The target is the bacterial transcriptional regulator MraZ.

Target sequence: MYFRGRSHRSLDNKGRVMLPTAFRDILLSRSEGGNLVLTTYDRCVMGYPLPDWEEFEQKFHRLKNPSLKLRHFRRLVIGGAEEIVVDKQGRIRIPADHVAYGGLQKDIVIVGQGSKFEIWDKTRFEDLMTLNFDDVADELTESGIDFPI

Starting minibinder: SNMTDDEIAAAIDALLFAAMRIADDRGDEASIFEIEKLAEDFDDADDYESLREILEAFKAKLEELRAQ

Modelled complex:
């Protein structure tokens, strides 16, 4: 089961947002209660099923002699990770520092990214959609991805 | 017979999820925003009569979505 699609949502005055119903279903299939981890990277808030996050986190603990950049990445992403409970209405409460990091306002876009999802401020997300992608085909080919675009 | 507060809340949860699933599947943003607003009203409800009104609002919304 993969997180797919884009869903528009509203962030309420308590910092909560309703997950797409399909995403809640995936989370419930992966862990009791549908618990997840939110963290911060790439100007958005990222969400992972709790078991998937724990596996990723363990791989990080095995790293030896990490570079300076990798240590700063760890402070942001591992250090920013918070375990989140999904409420009975399918909402999650986004930590205040995550809201600030993502610049999250009232209008939210929740974006499936396969094994994870992202929570974006709508305006910030729309600005990304103005980027030029002409070079992406070359990058995909160099990465061994045969995707017809 | 009257439903308890807990039974009304459970019914609201079920109706909300059913309505949101239909609205999500259709990309019906107007219905999504209405359901979000009803959920906020549910959070703010502090008496039996308010819970009953919200329950009926969710029933009506679900019926509307199913009729489309």
């Amino acid at each position: 089961m993969y997180f797919r699609g884009r869903s528009h949502r509203s962030l309420d005055n308590k910092g909560r947002v309703m997950l797409p119903t399909a995403f809640r279903d995936i989370l419930l299939s992966r862990s009791e209660g549908g618990n997840l981890v939110l963290t911060t990277y790439d100007r958005c808030v990222m969400g992972y099923p709790l078991p998937d996050w724990e596996e990723f986190e363990q791989k990080f603990h095995r790293l030896k002699n990490p570079s300076l950049k990798l240590r700063h990445f760890r402070r942001l992403v591992i250090g920013g990770a918070e375990e989140i409970v999904v409420d009975k209405q399918g909402r999650i409460r986004i930590p205040a520092d995550h809201v600030a990091y993502g610049g999250l306002q009232k209008d939210i876009v929740i974006v499936g990214q396969g094994s994870k999802f992202e929570i974006w401020d709508k305006t910030r997300f729309e600005d990304l959609m103005t980027l030029n992608f002409d070079d992406v085909a070359d990058e995909l080919t160099e990465s061994g991805i045969d995707f017809p675009i | 017979s009257n439903m308890t507060d807990d039974e009304i809340a459970a019914a609201i949860d079920a109706l909300l999820f059913a309505a949101m699933r239909i609205a999500d599947d259709r990309g019906d943003e107007a219905s999504i925003f209405e359901i979000e607003k009803l959920a906020e009203d549910f959070d703010d409800a502090d008496d039996y009569e308010s819970l009953r009104e919200i329950l009926e609002a969710f029933k009506a919304k679900l019926e509307e979505l199913r009729a489309q």

All structures and outcomes here are computed predictions, and none has been measured.

The first variant combines D5A and E29I. Binder Asp5, in helix 1, has no lasting target contact, while Glu29, in helix 2, rests against target His8. The variant's predicted affinity is higher than the starting design's, so it becomes the template for further substitutions. Ala5 stays clear of the target, Ile29 keeps the His8 contact, and binder Glu36 now also touches target Arg9. A nonpolar neighbor may suit the histidine ring, though neither substitution is tested alone.

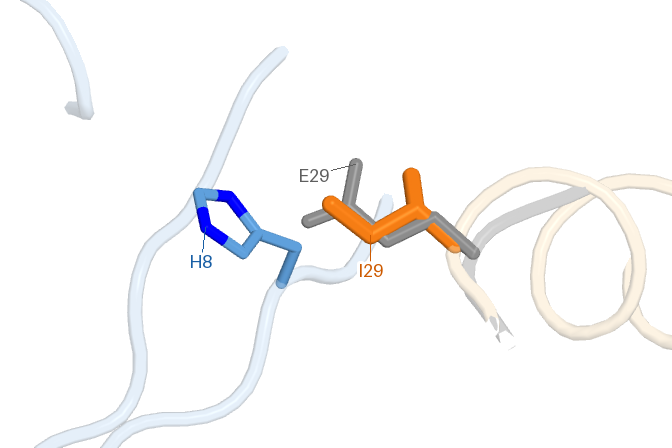
E29I beside target His8, with the old side chain gray, the new one orange and target residues blue. Dashes in these pictures mark polar contacts in a single prediction; the description keeps to bonds found in a majority of the models.

L16H and I32Y replace a leucine lying against target Met18 and Gln89 and an isoleucine against target Arg9. Compared with the template, they produce much looser predicted binding. The variant cannot be placed reliably on MraZ. Histidine's polarity or tyrosine's bulk could each disturb a close hydrophobic fit.

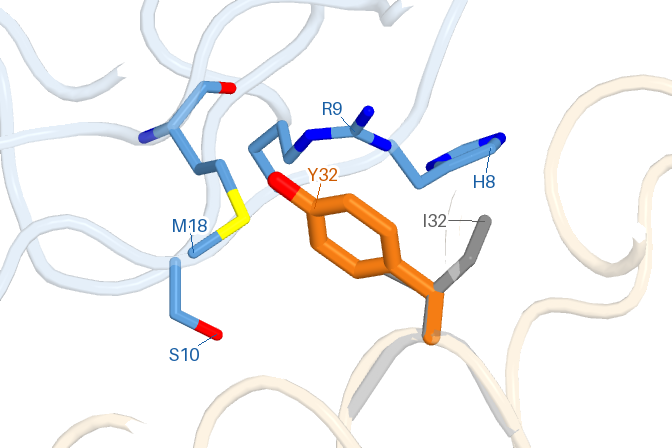
I32Y, overlaid on the template's pose, near target His8, Arg9, Ser10 and Met18.

F17E and R21F alter helix 1, where Phe17 touches target Arg24 and Gln89, and Arg21 touches target Thr21 and forms a salt bridge with Asp25. Afterward, the binder is expected to hold the target far more loosely than the template does. No dependable binding position emerges. Losing the salt bridge may matter, as may putting a charge in place of a nonpolar ring.

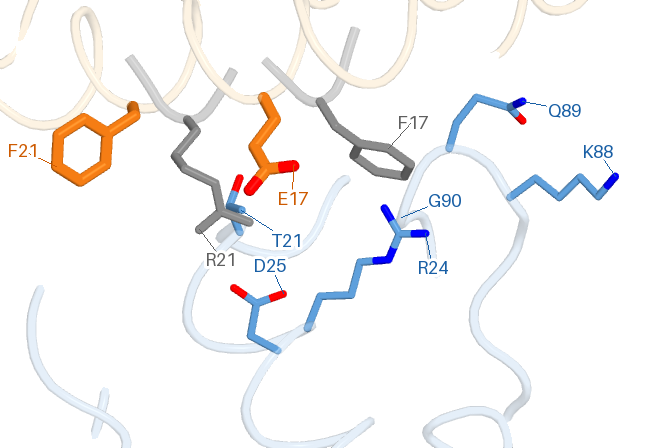
F17E and R21F near target Thr21, Arg24, Asp25 and Gln89.

Next come D13E and D24A. Binder Asp13 hydrogen-bonds to target Gln89, while Asp24 pairs with target Arg9 and hydrogen-bonds to the backbone and side chain of Thr21. Placed in the template, these substitutions shift modelled binding very unfavorably. The binder's placement becomes uncertain. Alanine can make none of Asp24's side-chain bonds, a plausible cause, although the longer Glu13 may contribute.

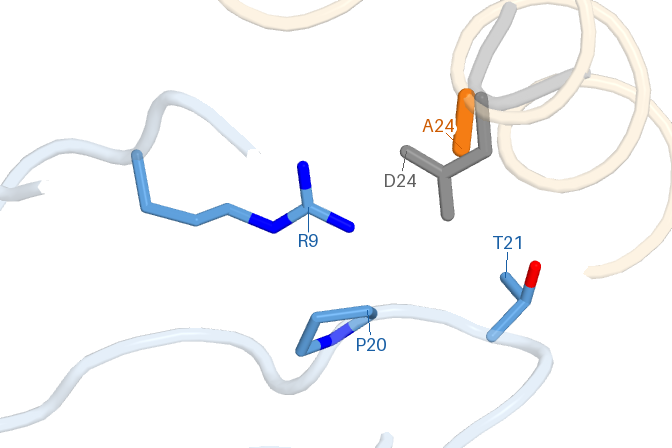
D24A, overlaid on the template's pose, near target Arg9, Pro20 and Thr21.

The binder is changed by F17L alone, removing the ring that meets target Arg24 and Gln89. Enhanced binding is predicted, and this variant becomes the template. Leu17 touches the same two residues, so an aromatic ring seems unnecessary. The contacts do not explain the gain, as the only addition is a like-charge approach between binder Asp43 and target Asp12.

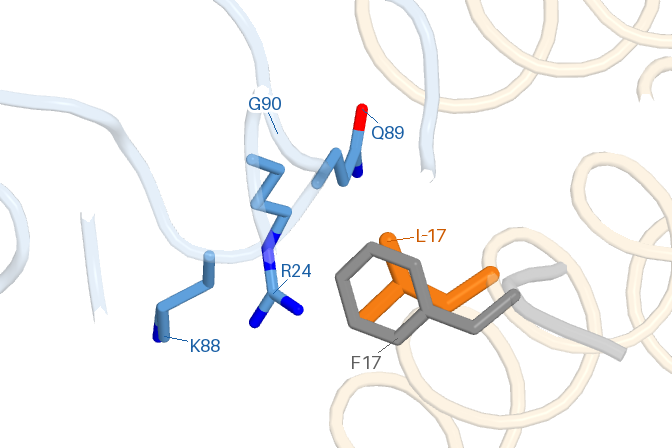
F17L near target Arg24, Lys88, Gln89 and Gly90.

D13T replaces the helix 1 aspartate bonded to target Gln89, and A39L a helix 2 alanine that only grazes target Met18, Gln89 and Arg91. Carrying both, the binder is predicted to attach more firmly, making this the new template. Thr13 keeps the hydrogen bond, and Leu39 sits against all three residues. Binder Met20 shifts from target Thr21 to Arg9 and Met18, and Leu17 loses its contacts. Leucine plausibly fills space that alanine left empty, but the credit cannot be divided.

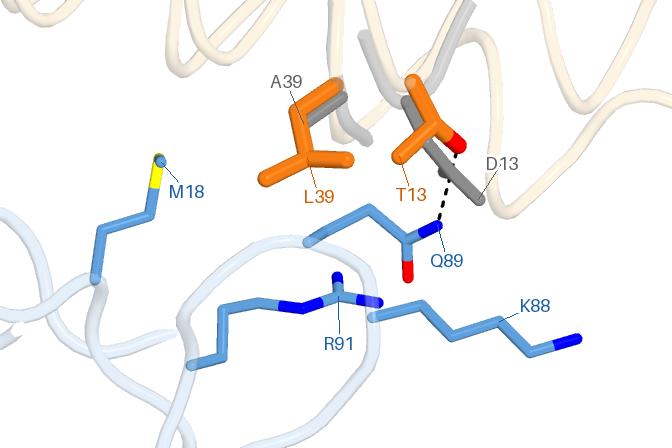
A39L and D13T near target Met18, Lys88, Gln89 and Arg91.

F33I and D43P both lie in helix 2. Phe33 brushes target His8, Arg9 and Ser10, while Asp43 forms salt bridges with target Arg16 and Arg91. Predicted affinity is far lower than the template's. Ile33 only skims His8, Pro43 only skims Arg91, and binder Leu39 loses target Met18. The missing salt bridges are a likely cause, and proline may also distort the helix.

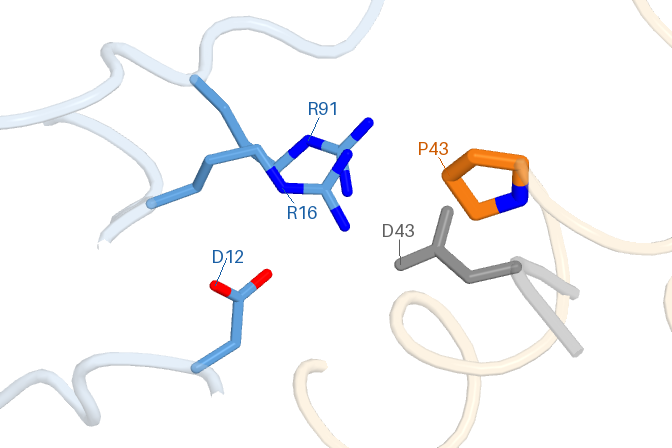
D43P near target Asp12, Arg16 and Arg91.

M20Y replaces the methionine against target Arg9 and Met18, while D43E lengthens the acid paired with target Arg16 and Arg91. Together they produce looser modelled binding than the template. Tyr20 hydrogen-bonds to target Arg9 and the Leu19 backbone, and Glu43 keeps both salt bridges, but binder Leu16 loses target Met18. Either larger side chain might unsettle the fit, and extra bonds do not guarantee improvement.

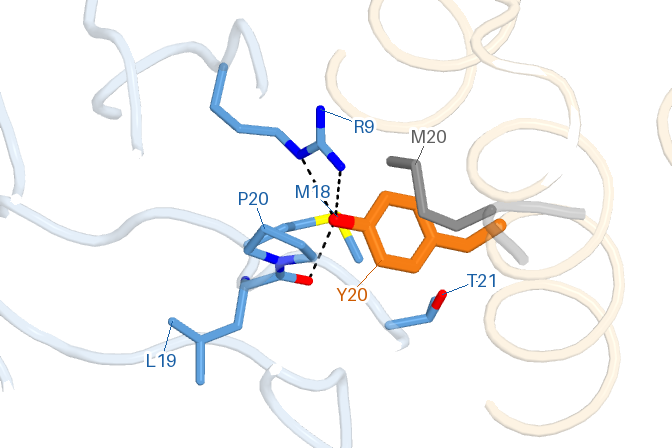
M20Y near target Arg9, Met18, Leu19, Pro20 and Thr21.

D24K with D43E changes two binder aspartates, the first bonded to target Arg9 and Thr21, the second to Arg16 and Arg91. The variant is expected to grip the target far more loosely than the template. It has no well-defined position on MraZ. Since the previous variant stayed docked with Glu43, suspicion falls on Lys24, whose positive charge would face target Arg9.

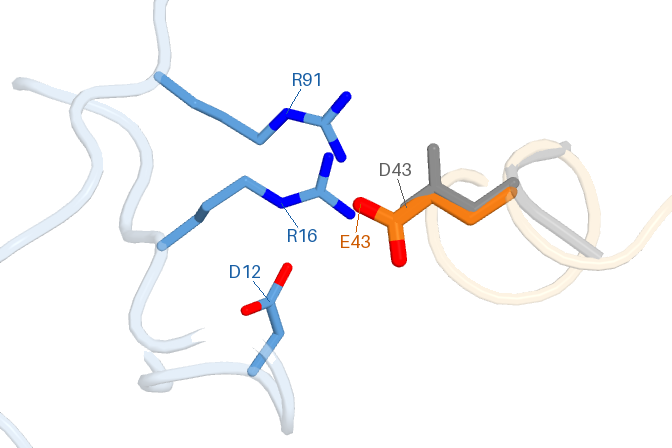
D43E, overlaid on the template's pose, near target Asp12, Arg16 and Arg91.

M20F and E36M replace the methionine touching target Arg9 and Met18 and a glutamate that lies along target Arg9 and hydrogen-bonds to Ser10's backbone and side chain. In the template, they move predicted binding sharply for the worse. No reliable complex is modelled. Methionine cannot reproduce glutamate's bonds, and the rigid Phe20 may also fit poorly.

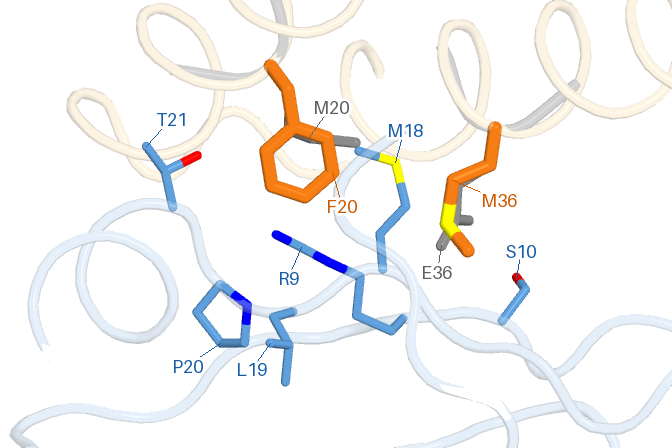
E36M and M20F, overlaid on the template's pose, near target Arg9, Ser10, Met18 and Thr21.

The substitution L39R changes the binder leucine nestled against target Met18, Gln89 and Arg91. What follows is a large predicted impairment. Arg39 retains those contacts and gains a salt bridge with target Asp12, but comes close to the positive Arg16 and Arg91. Binder Thr13 also loses its bond to Gln89. Repulsion probably outweighs the new pairing.

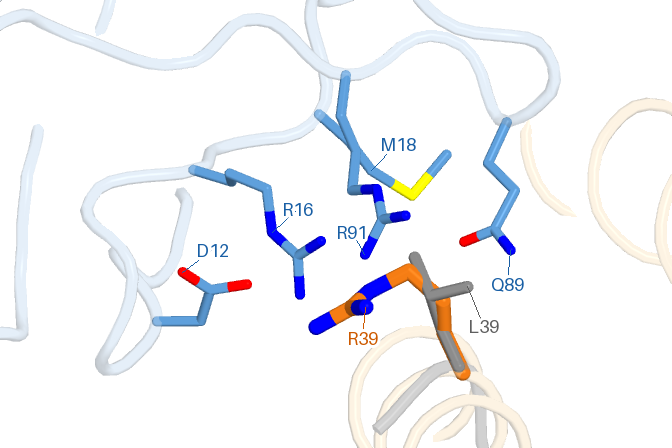
L39R among target Asp12, Arg16, Met18, Gln89 and Arg91.

L16V shortens the side chain against target Met18 and Gln89, while D24E extends the acid bonded to target Arg9 and Thr21. With both, the binder is expected to attach less firmly than the template. Glu24 preserves the bonds and also reaches target Pro20, but Val16 no longer meets Gln89, and binder Leu39 loses Met18. Poorer nonpolar packing may be responsible, through either substitution.

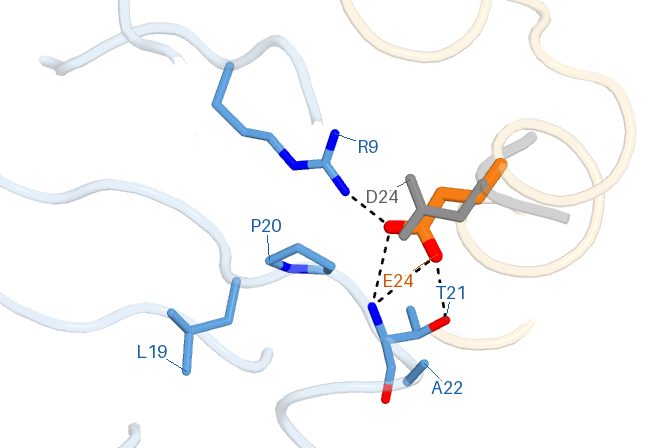
D24E near target Arg9, Leu19, Pro20, Thr21 and Ala22.

D43E is now made alone, at the binder aspartate that bridges target Arg16 and Arg91 near Asp12. Its predicted affinity is lower than the template's. Glu43 keeps both bridges and avoids Asp12, yet binder Met20 loses target Arg9. The contacts offer no clear explanation, though the shorter acid may fit better. This substitution could therefore account for the loss seen when it accompanied M20Y.

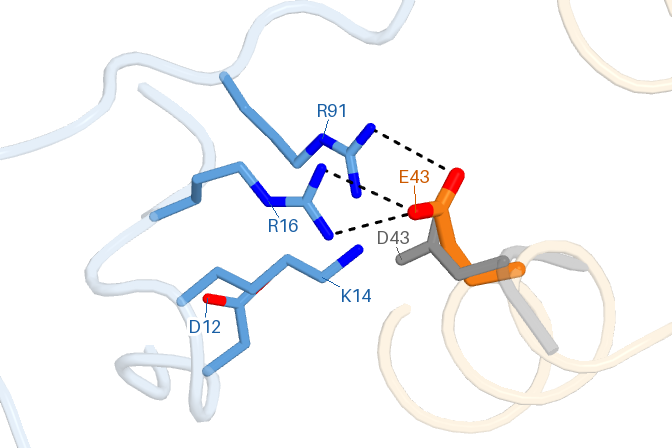
D43E near target Asp12, Lys14, Arg16 and Arg91.

M20E and D43G remove the methionine against target Arg9 and Met18 and the aspartate paired with target Arg16 and Arg91. Relative to the template, they give much looser computed binding. Glu20 forms a salt bridge with Arg9, but Gly43 makes no lasting contact, and binder Leu16 loses target Met18. The new bridge seemingly cannot repay those lost, and glycine may also weaken the helix.

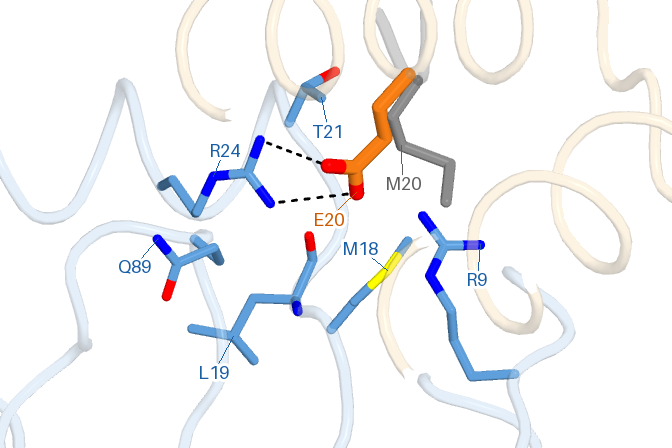
M20E near target Arg9, Met18, Thr21 and Arg24.

R21K exchanges one positive residue for another where the binder touches target Thr21 and pairs with Asp25. After it, the binder is predicted to hold on more loosely than the template. Lys21 still touches Thr21, but the salt bridge disappears. Arginine's longer reach and broad charged end probably matter here.

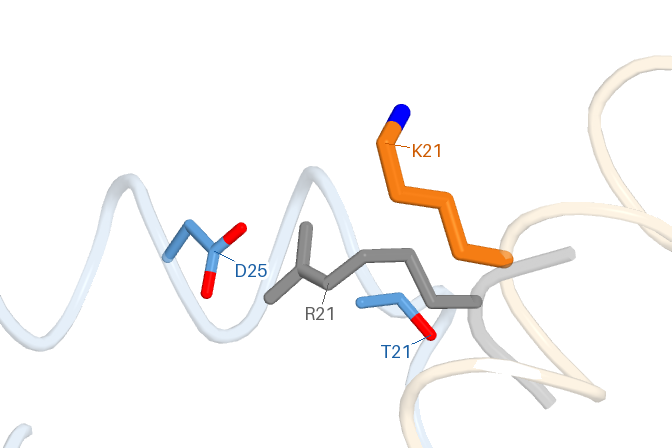
R21K near target Thr21 and Asp25.

E36V replaces the binder glutamate that runs along target Arg9 and hydrogen-bonds to Ser10. Placed in the template, it shifts modelled binding very unfavorably. The binder can no longer be positioned with confidence. Valine, like the methionine tried earlier, lacks a carboxylate, suggesting that the Ser10 bonds anchor helix 2.

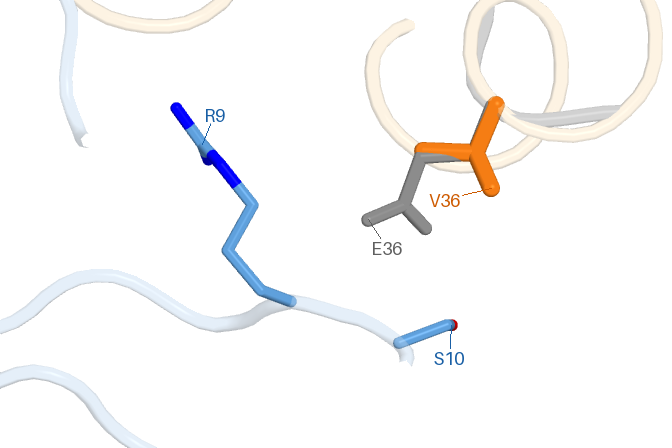
E36V, overlaid on the template's pose, near target Arg9 and Ser10.

E36V with L39F changes both that Ser10-bonded glutamate and the leucine against target Met18, Gln89 and Arg91. Carrying the pair, the binder is expected to attach far less firmly than the template. Its placement is again unresolved. E36V alone does as much, so this shows only that Phe39 fails to rescue it.

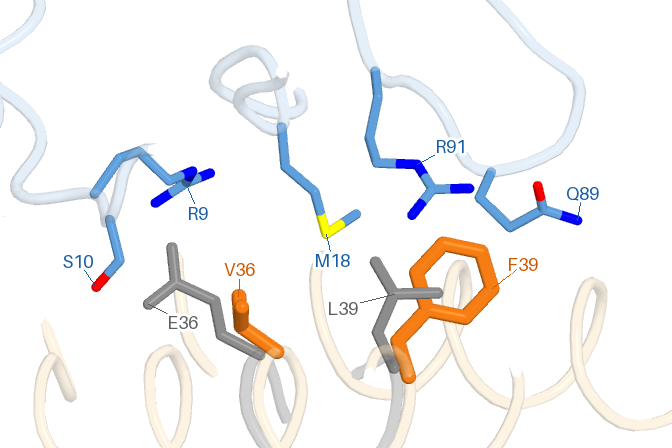
L39F and E36V, overlaid on the template's pose, near target Arg9, Ser10, Met18, Gln89 and Arg91.

The best design overall carries D5A, D13T, F17L, E29I and A39L. It has a confidently modelled interface and is predicted to bind far better than the starting design.

Final sequence: SNMTADEIAAAITALLLAAMRIADDRGDIASIFEIEKLLEDFDDADDYESLREILEAFKAKLEELRAQ

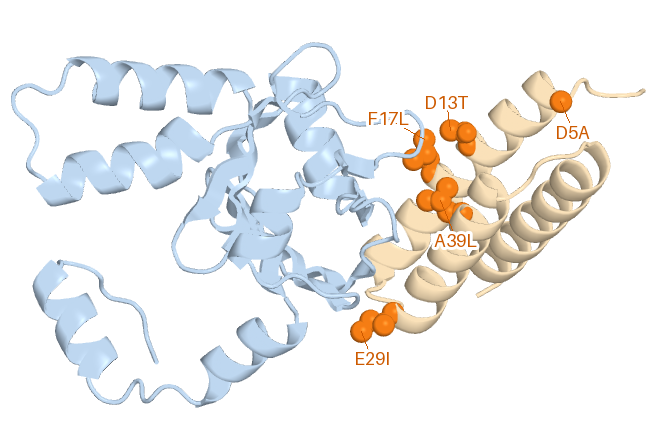
The final complex, with the target pale blue, the binder pale orange and side chains that differ from the start as orange spheres.

Against MraZ, the predictions favor a nonpolar center surrounded by well-fitted polar anchors. Binder Leu16, Met20 and Leu39 gather around target Met18. Around them, the favored residues are Glu36 for target Ser10, Asp24 for Arg9 and Thr21, Asp43 for Arg16 and Arg91, and Arg21 for Asp25. The best design also sets Thr13 against target Gln89 and Ile29 against His8, and leucine fares better than phenylalanine at binder position 17. Support is most direct at binder positions 17, 21, 36, 39 and 43, where single substitutions were tested.

The predictions disfavor a positive charge at binder position 39, and probably at 24, both of which face target arginines. They also argue against removing the acids at 24, 36 or 43. Matching charge is not enough, since even lysine at 21 and glutamate at 43 weaken modelled binding.